Mutating a minibinder against a bacteriocin immunity protein

The starting design is an 81-residue helical minibinder, and its target is a bacteriocin immunity protein. Every structure and binding outcome here comes from computational prediction, not measurement.

Target sequence: MVNKTEVVNTMQALVSELQKNHAQSETTSYVSETLQKLKKSDGVAFTGSLQLFFNQANIVKISDNIQLNKEEKTLWRKLFAFNSLGNNLWGASL

Starting design: NLLRRYYNFNRRFARKYPHLAQQIINDIINDGAEEQIAQQYGEEEEDFGDDEGLSPEVARYLRKFPRTLYLVFSRILAKQQ

Three binder helices meet the target. On helix 2, Ile24 and Ile28 rest against target Ile62, Asp27 hydrogen-bonds to target Gln67, and Asp31 forms a salt bridge with target Lys61. On helix 3, Gln36 lies against target Phe80, while Gln40 and Tyr41 engage target Asn55. Helix 5 sets Leu71, Val72 and Ile76 over the target's Ile59, Ile62 and Ser63, and its Arg75 and Lys79 both pair with target Glu26.

Each trial mutates the best binder so far, called the parent, and only an improvement is carried forward.

1. With D27Q, the binder is predicted to hold the target more firmly. On helix 2, Asp27 bonds to target Gln67, whereas Gln27 bonds to the target backbone at Lys61 and Ile66 and lies against Ile62 and Asn65. A longer, neutral amide can donate hydrogen bonds as well as accept them, which probably suits this junction of helix and loop. The variant becomes the parent.

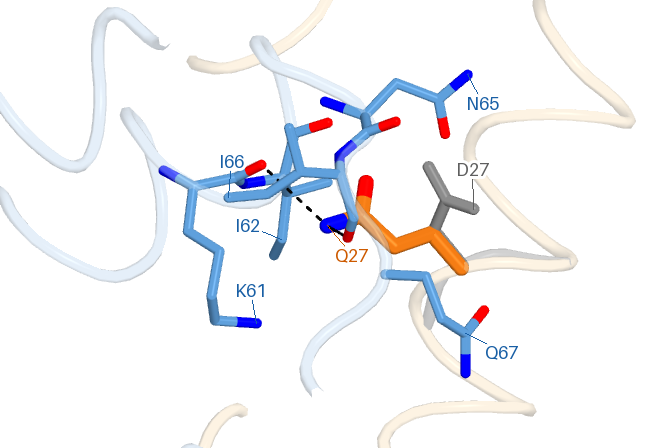
D27Q, with the old side chain gray, the new one orange, and target Lys61, Ile62, Asn65, Ile66 and Gln67 blue. Each close-up shows one of several predicted models, with close polar atoms joined by dashes; only those that persist from model to model count as bonds in the text.

2. Predicted affinity for the V72R/I76S variant goes down sharply. In the parent, Val72 covers target Ile59, Ile62 and Ser63, and Ile76 also meets that serine. The variant cannot be placed reliably, so its contacts are unknown. Putting a charge and a small polar group on this largely hydrophobic patch plausibly spoils the packing.

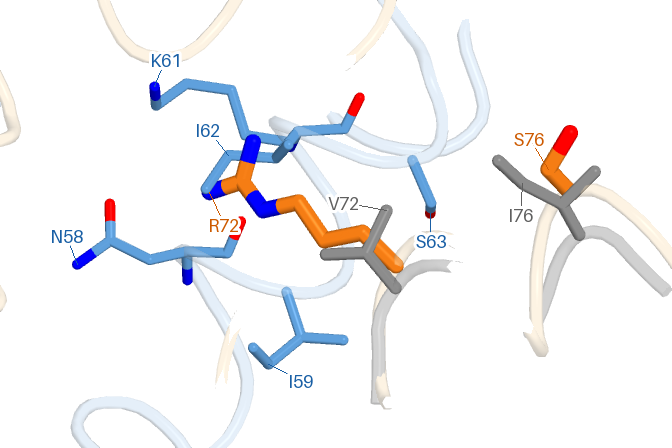
V72R/I76S laid onto the parent's pose, near target Ile59, Ile62 and Ser63.

3. Applied to the parent, Q23H/Q27E/Y41T is expected to disfavor binding. His23 gains a hydrogen bond to target Asn65, but Glu27 loses the glutamine's backbone bonds, perhaps because a carboxylate has no hydrogen to donate. On helix 3, Thr41 gives up the tyrosine's contacts with target Asn55, Asn58 and Ile59. Either loss could contribute.

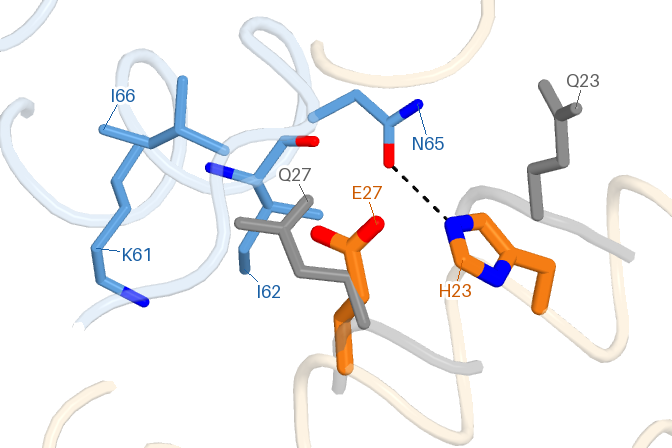
Q23H/Q27E beside target Lys61, Ile62, Asn65 and Ile66.

4. With V72K/R75K in place, modelled binding is far weaker than for the parent, and no dependable pose emerges. The parent's Arg75 pairs with target Glu26, leans on Val60 and hydrogen-bonds to Ser63. Lysine keeps the charge but may not reproduce that geometry, while Lys72 again brings a charge to the target's isoleucines.

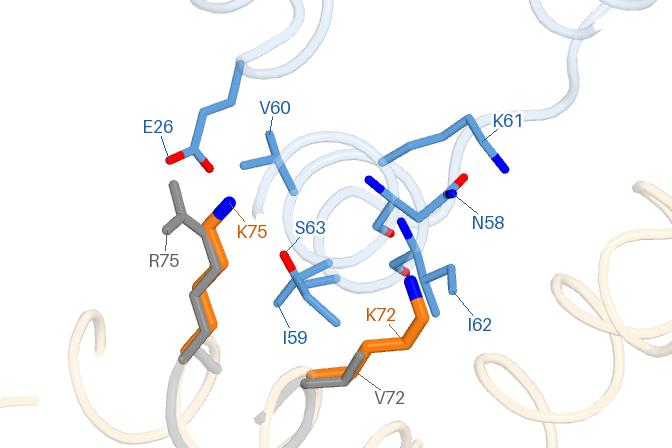
V72K/R75K laid onto the parent's pose, near target Glu26, Ile59, Val60, Ile62 and Ser63.

5. With the parent as the baseline, Q23N/Q27K/I76T leaves predicted affinity about level. Lys27 bonds to the target backbone at Lys61, Asp64 and Ile66, consistent with a donor being useful here. Asn23 makes no lasting contact, and Thr76 only grazes target Ser63. Gains and losses may offset each other.

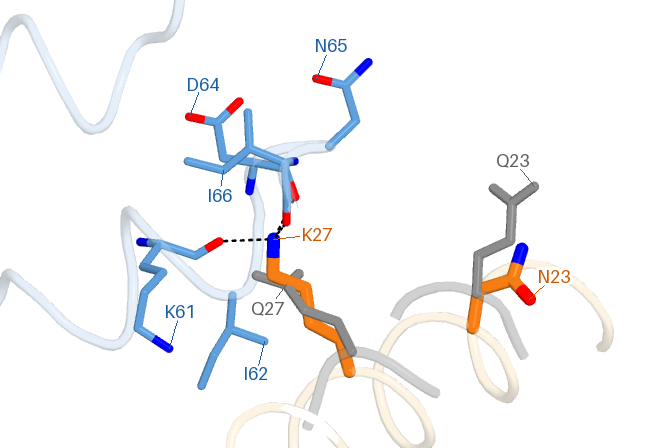
Q23N/Q27K beside target Lys61, Asp64, Asn65 and Ile66.

6. With I24A/Y41F, the binder is predicted to grip the target more firmly. The local contacts do not explain this: Ala24 sheds most of the isoleucine's packing on target Ile62 and Asn65, and Phe41 has no stable partner. Elsewhere, binder Gln27 gains a bond to target Asn65 and Gln36 gains bonds to target Asn58 and Trp76, although some backbone bonds disappear. The helices may be settling differently. Both mutations are carried forward.

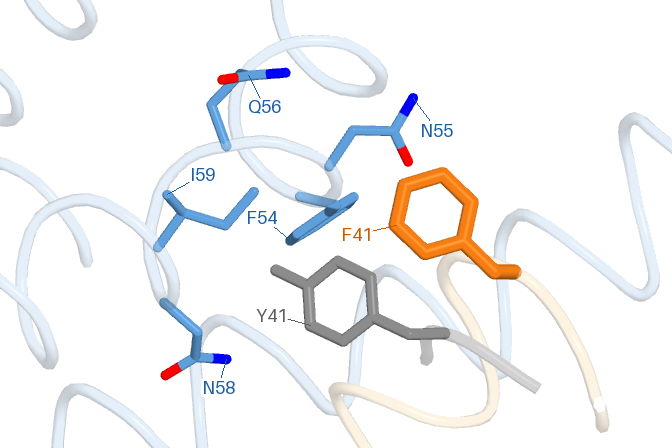
Y41F beside target Asn55, Asn58 and Ile59.

7. Predicted affinity for the A24M/Q39Y variant goes down. Met24 restores packing against target Ile62 and Asn65. On helix 3, Tyr39 trades hydrogen bonds to target Asn83 and Ser84 for simple contact with the serine. Extra bulk at position 24 or the change at 39 could be responsible.

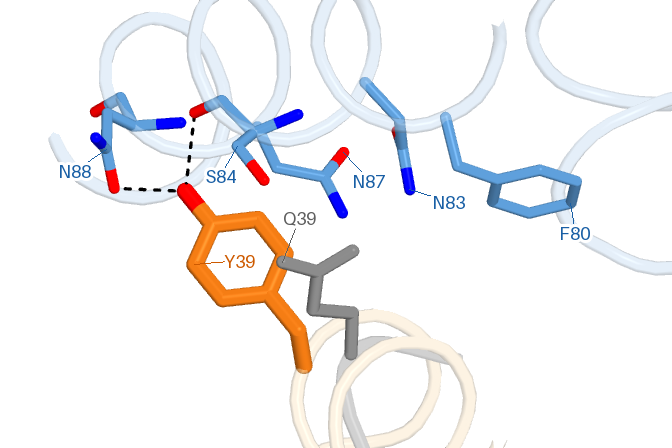
Q39Y beside target Phe80, Asn83, Ser84 and Asn87.

8. Applied to the parent, A24W strongly disfavors computed binding. Where alanine just brushes target Ile62, tryptophan spreads over Ile62 through Asn65. Meanwhile, binder Gln27 loses its bond to target Asn65, Gln36 its bond to target Trp76, and Arg75 its contact with target Val60. The large ring probably wedges the partners out of alignment, so added local contact comes at a cost across the interface.

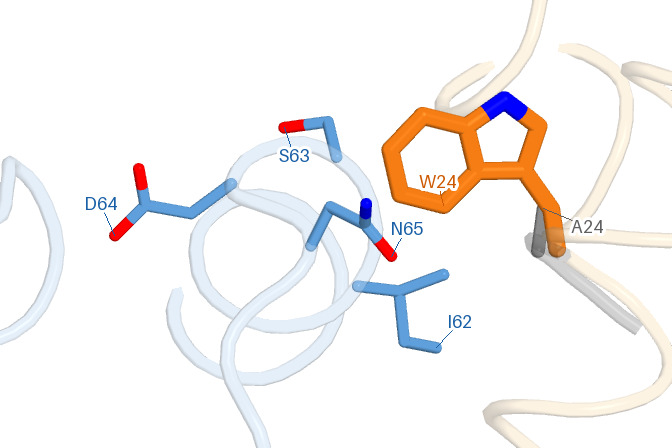
A24W beside target Ile62, Ser63, Asp64 and Asn65.

9. With D31Q/Q36T/Q40N in place, predicted binding is about the same as for the parent. Gln31 gives up the salt bridge to target Lys61 but bonds to the loop at Gln67 and Leu68. Thr36 keeps target Asn58 and Phe80 while losing Trp76, and Asn40 bonds to target Gln51, Phe54, Asn55 and Asn83. These polar positions seem to allow alternative networks.

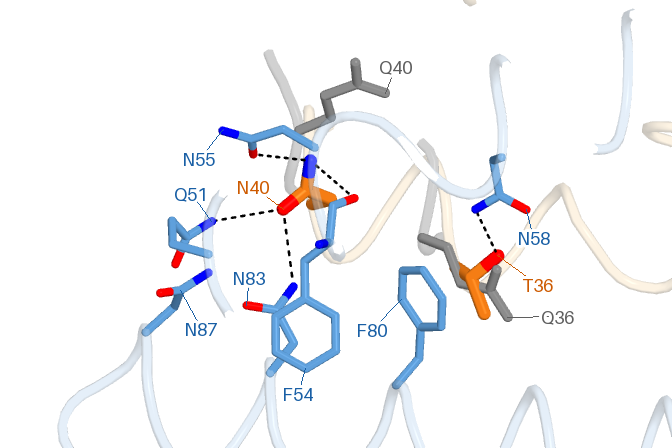
Q36T/Q40N among target Gln51, Phe54, Asn55, Asn58, Phe80 and Asn83.

10. Relative to the parent, Q27N/R75G/K79I greatly lowers predicted affinity. Asn27 still reaches target Lys61, Ile62 and Ile66. Gly75 and Ile79, however, drop out of the interface, removing the salt bridges to target Glu26, and binder Val72 and Ile76 lose touch with target Ser63. A loosened helix 5 is the likeliest explanation.

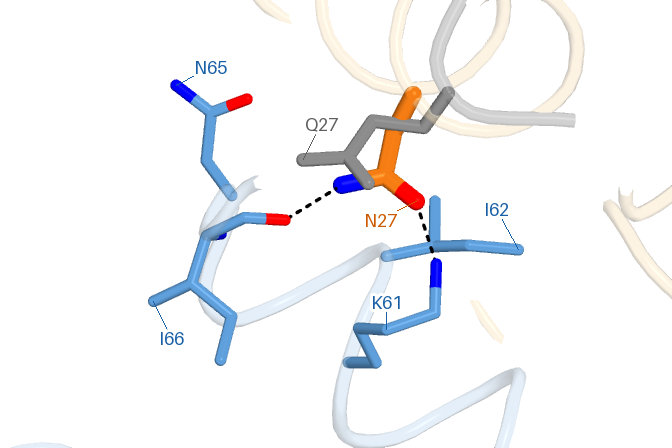
Q27N beside target Lys61, Ile62, Asn65 and Ile66.

11. With Q39F, the binder is expected to hold the target about as firmly. Phe39 rests against target Asn83 and Ser84 instead of hydrogen-bonding to them, and binder Asp31 picks up a salt bridge with target Lys73. Tolerance of a ring here suggests that the drop in trial 7 owes more to Met24, though tyrosine and phenylalanine need not behave alike.

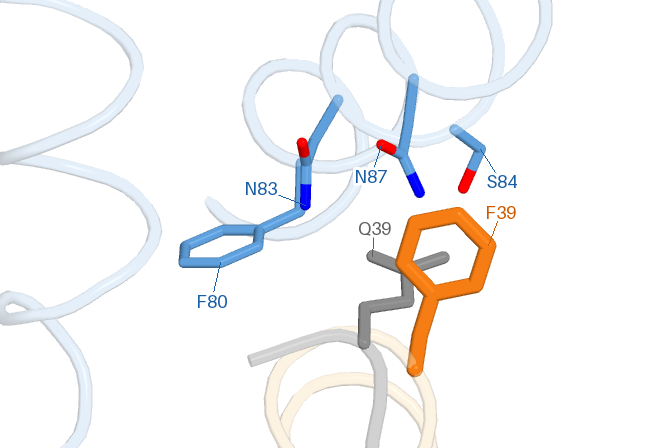
Q39F beside target Phe80, Asn83, Ser84 and Asn87.

12. Predicted affinity for the Q39S/V72Q/I76S variant falls steeply, and its placement is too uncertain to assign contacts. Since Gln39's hydrogen bonds appear replaceable, suspicion falls on helix 5, where polar side chains supplant the valine and isoleucine that cover target Ile59, Ile62 and Ser63. Even uncharged polar groups may be unwelcome there.

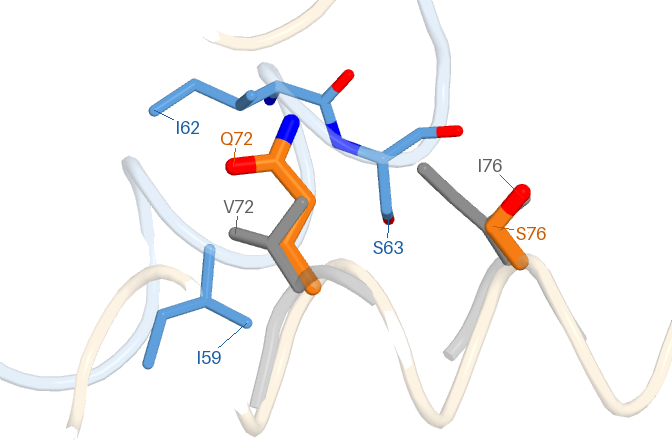
V72Q/I76S laid onto the parent's pose, near target Ile59, Ile62 and Ser63.

13. Applied to the parent, I28V/Q36L/R75E heavily disfavors modelled binding, leaving no trustworthy pose. Val28 shortens a side chain that meets target Ile62, and Leu36 cannot make the glutamine's bonds to target Asn58 and Trp76. Glu75 would face target Glu26 with a like charge. Repulsion is plausible, but the three effects cannot be separated.

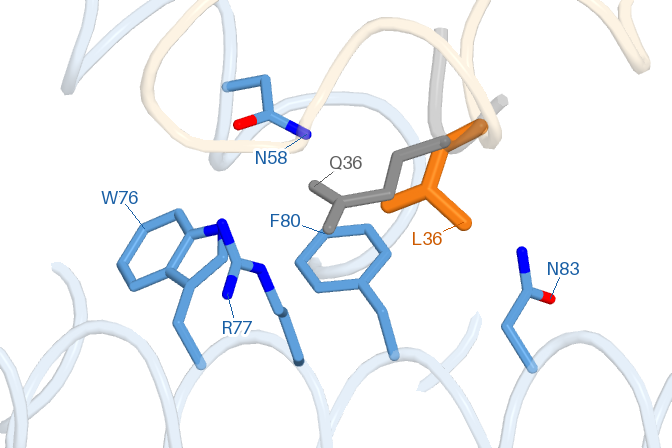
Q36L laid onto the parent's pose, near target Asn58, Trp76 and Phe80.

14. With I28W/L71R in place, predicted binding is much weaker than for the parent. Trp28 still meets target Ile62, and Arg71 keeps contact with target Ile59 while adding bonds to Asn55 and Gln56. Yet binder Gln27 loses its bond to target Asn65, and Gln36 those to target Asn58 and Trp76. As in trial 8, bulk may disturb the wider fit.

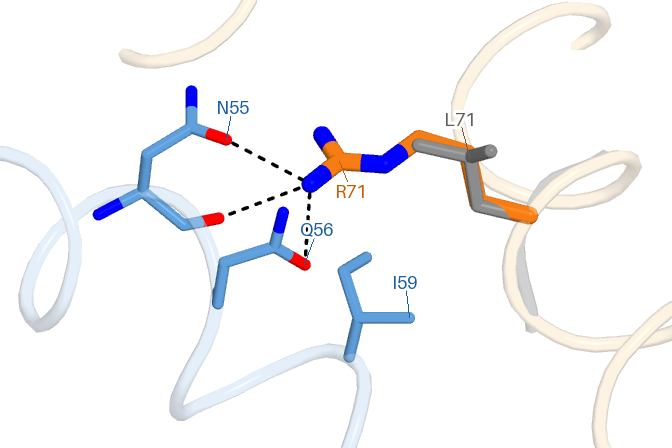
L71R beside target Asn55, Gln56 and Ile59.

15. With the parent as the baseline, Q36W/L71Y lowers expected affinity. Tyr71 sits on target Ile59, as leucine does. Trp36 touches target Asn58 but lacks the glutamine's hydrogen bonds and its contact with target Phe80. That loss may explain the decline, although the larger residue at 71 could share the blame.

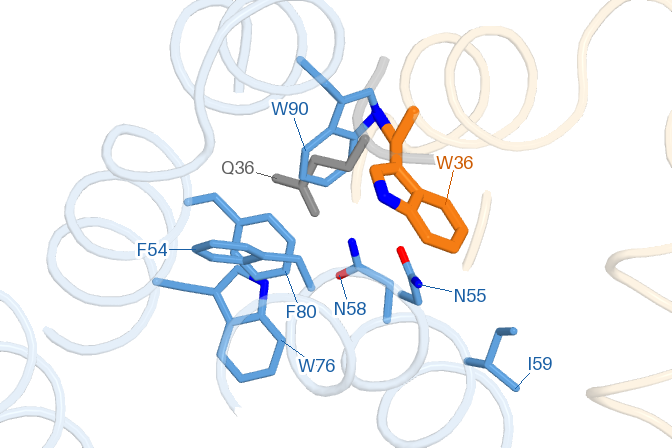
Q36W among target Phe54, Asn58, Trp76 and Phe80.

16. With Q36F/L71I/K79M, the binder is predicted to hold the target far less firmly, and no reliable arrangement is found. Phe36 removes the amide that bonds to target Asn58 and Trp76, Ile71 changes the shape offered to target Ile59, and Met79 cannot form a salt bridge with target Glu26. These costs may add up.

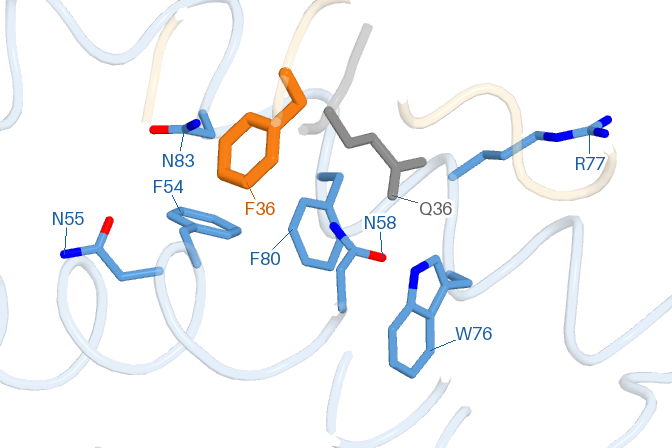
Q36F laid onto the parent's pose, near target Asn58, Trp76 and Phe80.

17. Predicted affinity for the D31E/F41Y/T68F variant goes up. Glu31 keeps the salt bridge with target Lys61 and bonds to the backbone of Leu68, giving up a bond to Arg77. Tyr41 regains its bond to the backbone of target Asn55. On helix 5, Thr68 scarcely reaches target Ile59, whereas Phe68 covers Asn58, Ile59 and Ile62, though binder Ile28 loses its contact there. Any of the three mutations could help, and all pass into the parent.

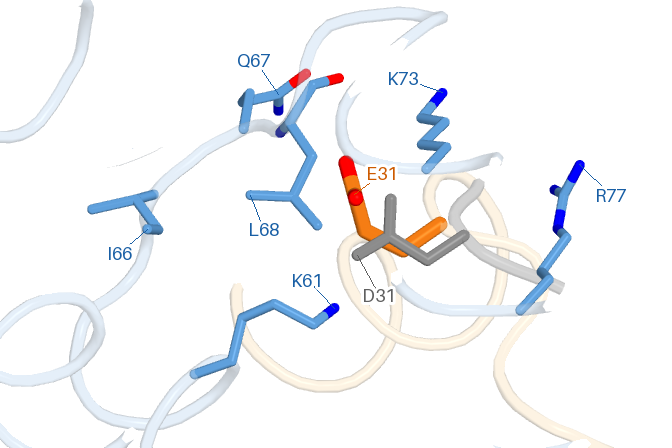
D31E among target Lys61, Gln67, Leu68, Lys73 and Arg77.

18. Applied to the parent, V72L is roughly neutral for predicted binding. Leucine covers target Ile59, Ile62 and Ser63, just as valine does. Set beside the variants carrying arginine, lysine or glutamine here, this suggests that hydrophobic character matters more than exact size. The parent keeps Val72.

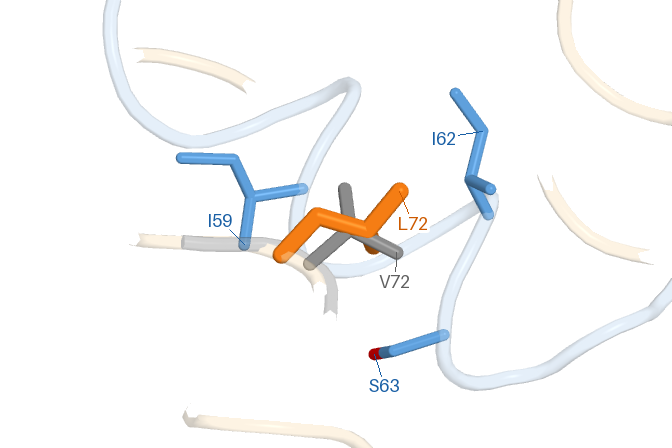
V72L beside target Ile59, Ile62 and Ser63.

19. With Q23Y/Y41L/R75L in place, computed binding is far weaker than for the parent. Tyr23 touches target Asn65 without the glutamine's hydrogen bond, and Leu41 loses hold of target Asn55. Leu75 still rests on target Ser63 but forfeits the bond to it, the contact with Val60 and the salt bridge to Glu26. Binder Glu31 also loses its bridge to target Lys61, so the damage appears widespread.

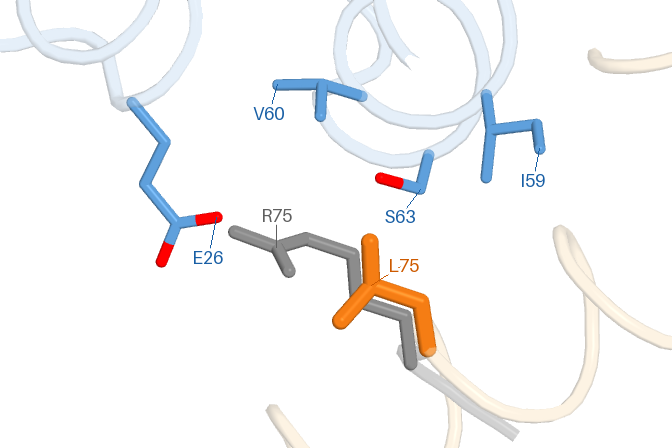
R75L beside target Glu26, Ile59, Val60 and Ser63.

The best design overall is the variant from trial 17, which is predicted to bind far better than the start. It carries I24A/D27Q/D31E/T68F, with position 41 back at its original tyrosine.

Final design: NLLRRYYNFNRRFARKYPHLAQQAINQIINEGAEEQIAQQYGEEEEDFGDDEGLSPEVARYLRKFPRFLYLVFSRILAKQQ

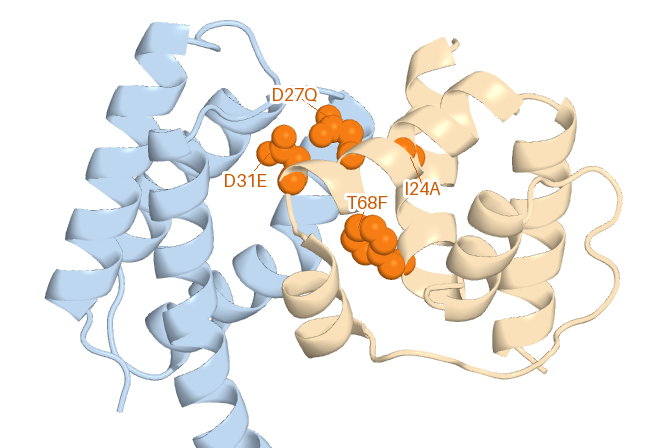
The final complex, with the target pale blue, the binder pale orange, and side chains that differ from the start as orange spheres.

What the predictions favor against this target is a hydrophobic center flanked by charge pairs and hydrogen bonds. On binder helix 5, Phe68, Leu71 and valine or leucine at 72 cover the patch around target Ile59 and Ile62, with Ile76 alongside on target Ser63. Binder Arg75 and Lys79 supply positive charge to target Glu26. Every variant that replaces Leu71, Arg75 or Lys79, or makes position 72 polar, fares worse, although each also carries other mutations.

On helix 2, the predictions favor a small residue at 24 and a long hydrogen-bond donor at 27, where glutamine is the only mutation shown to help by itself. Glutamate at 31 suits target Lys61 and the nearby loop. On helix 3, the favored arrangement has polar side chains at 36 and 40 for target Asn55, Asn58, Trp76 and Asn83, and an aromatic ring at 41, while position 39 accepts either glutamine or phenylalanine.

The predictions argue against charged or polar residues at binder position 72, against removing the positive charges opposite target Glu26, and against bulk at 24. Large rings at 28 and 36 are also suspect. A side chain that adds contacts of its own can still lower predicted affinity if the rest of the interface has to give way.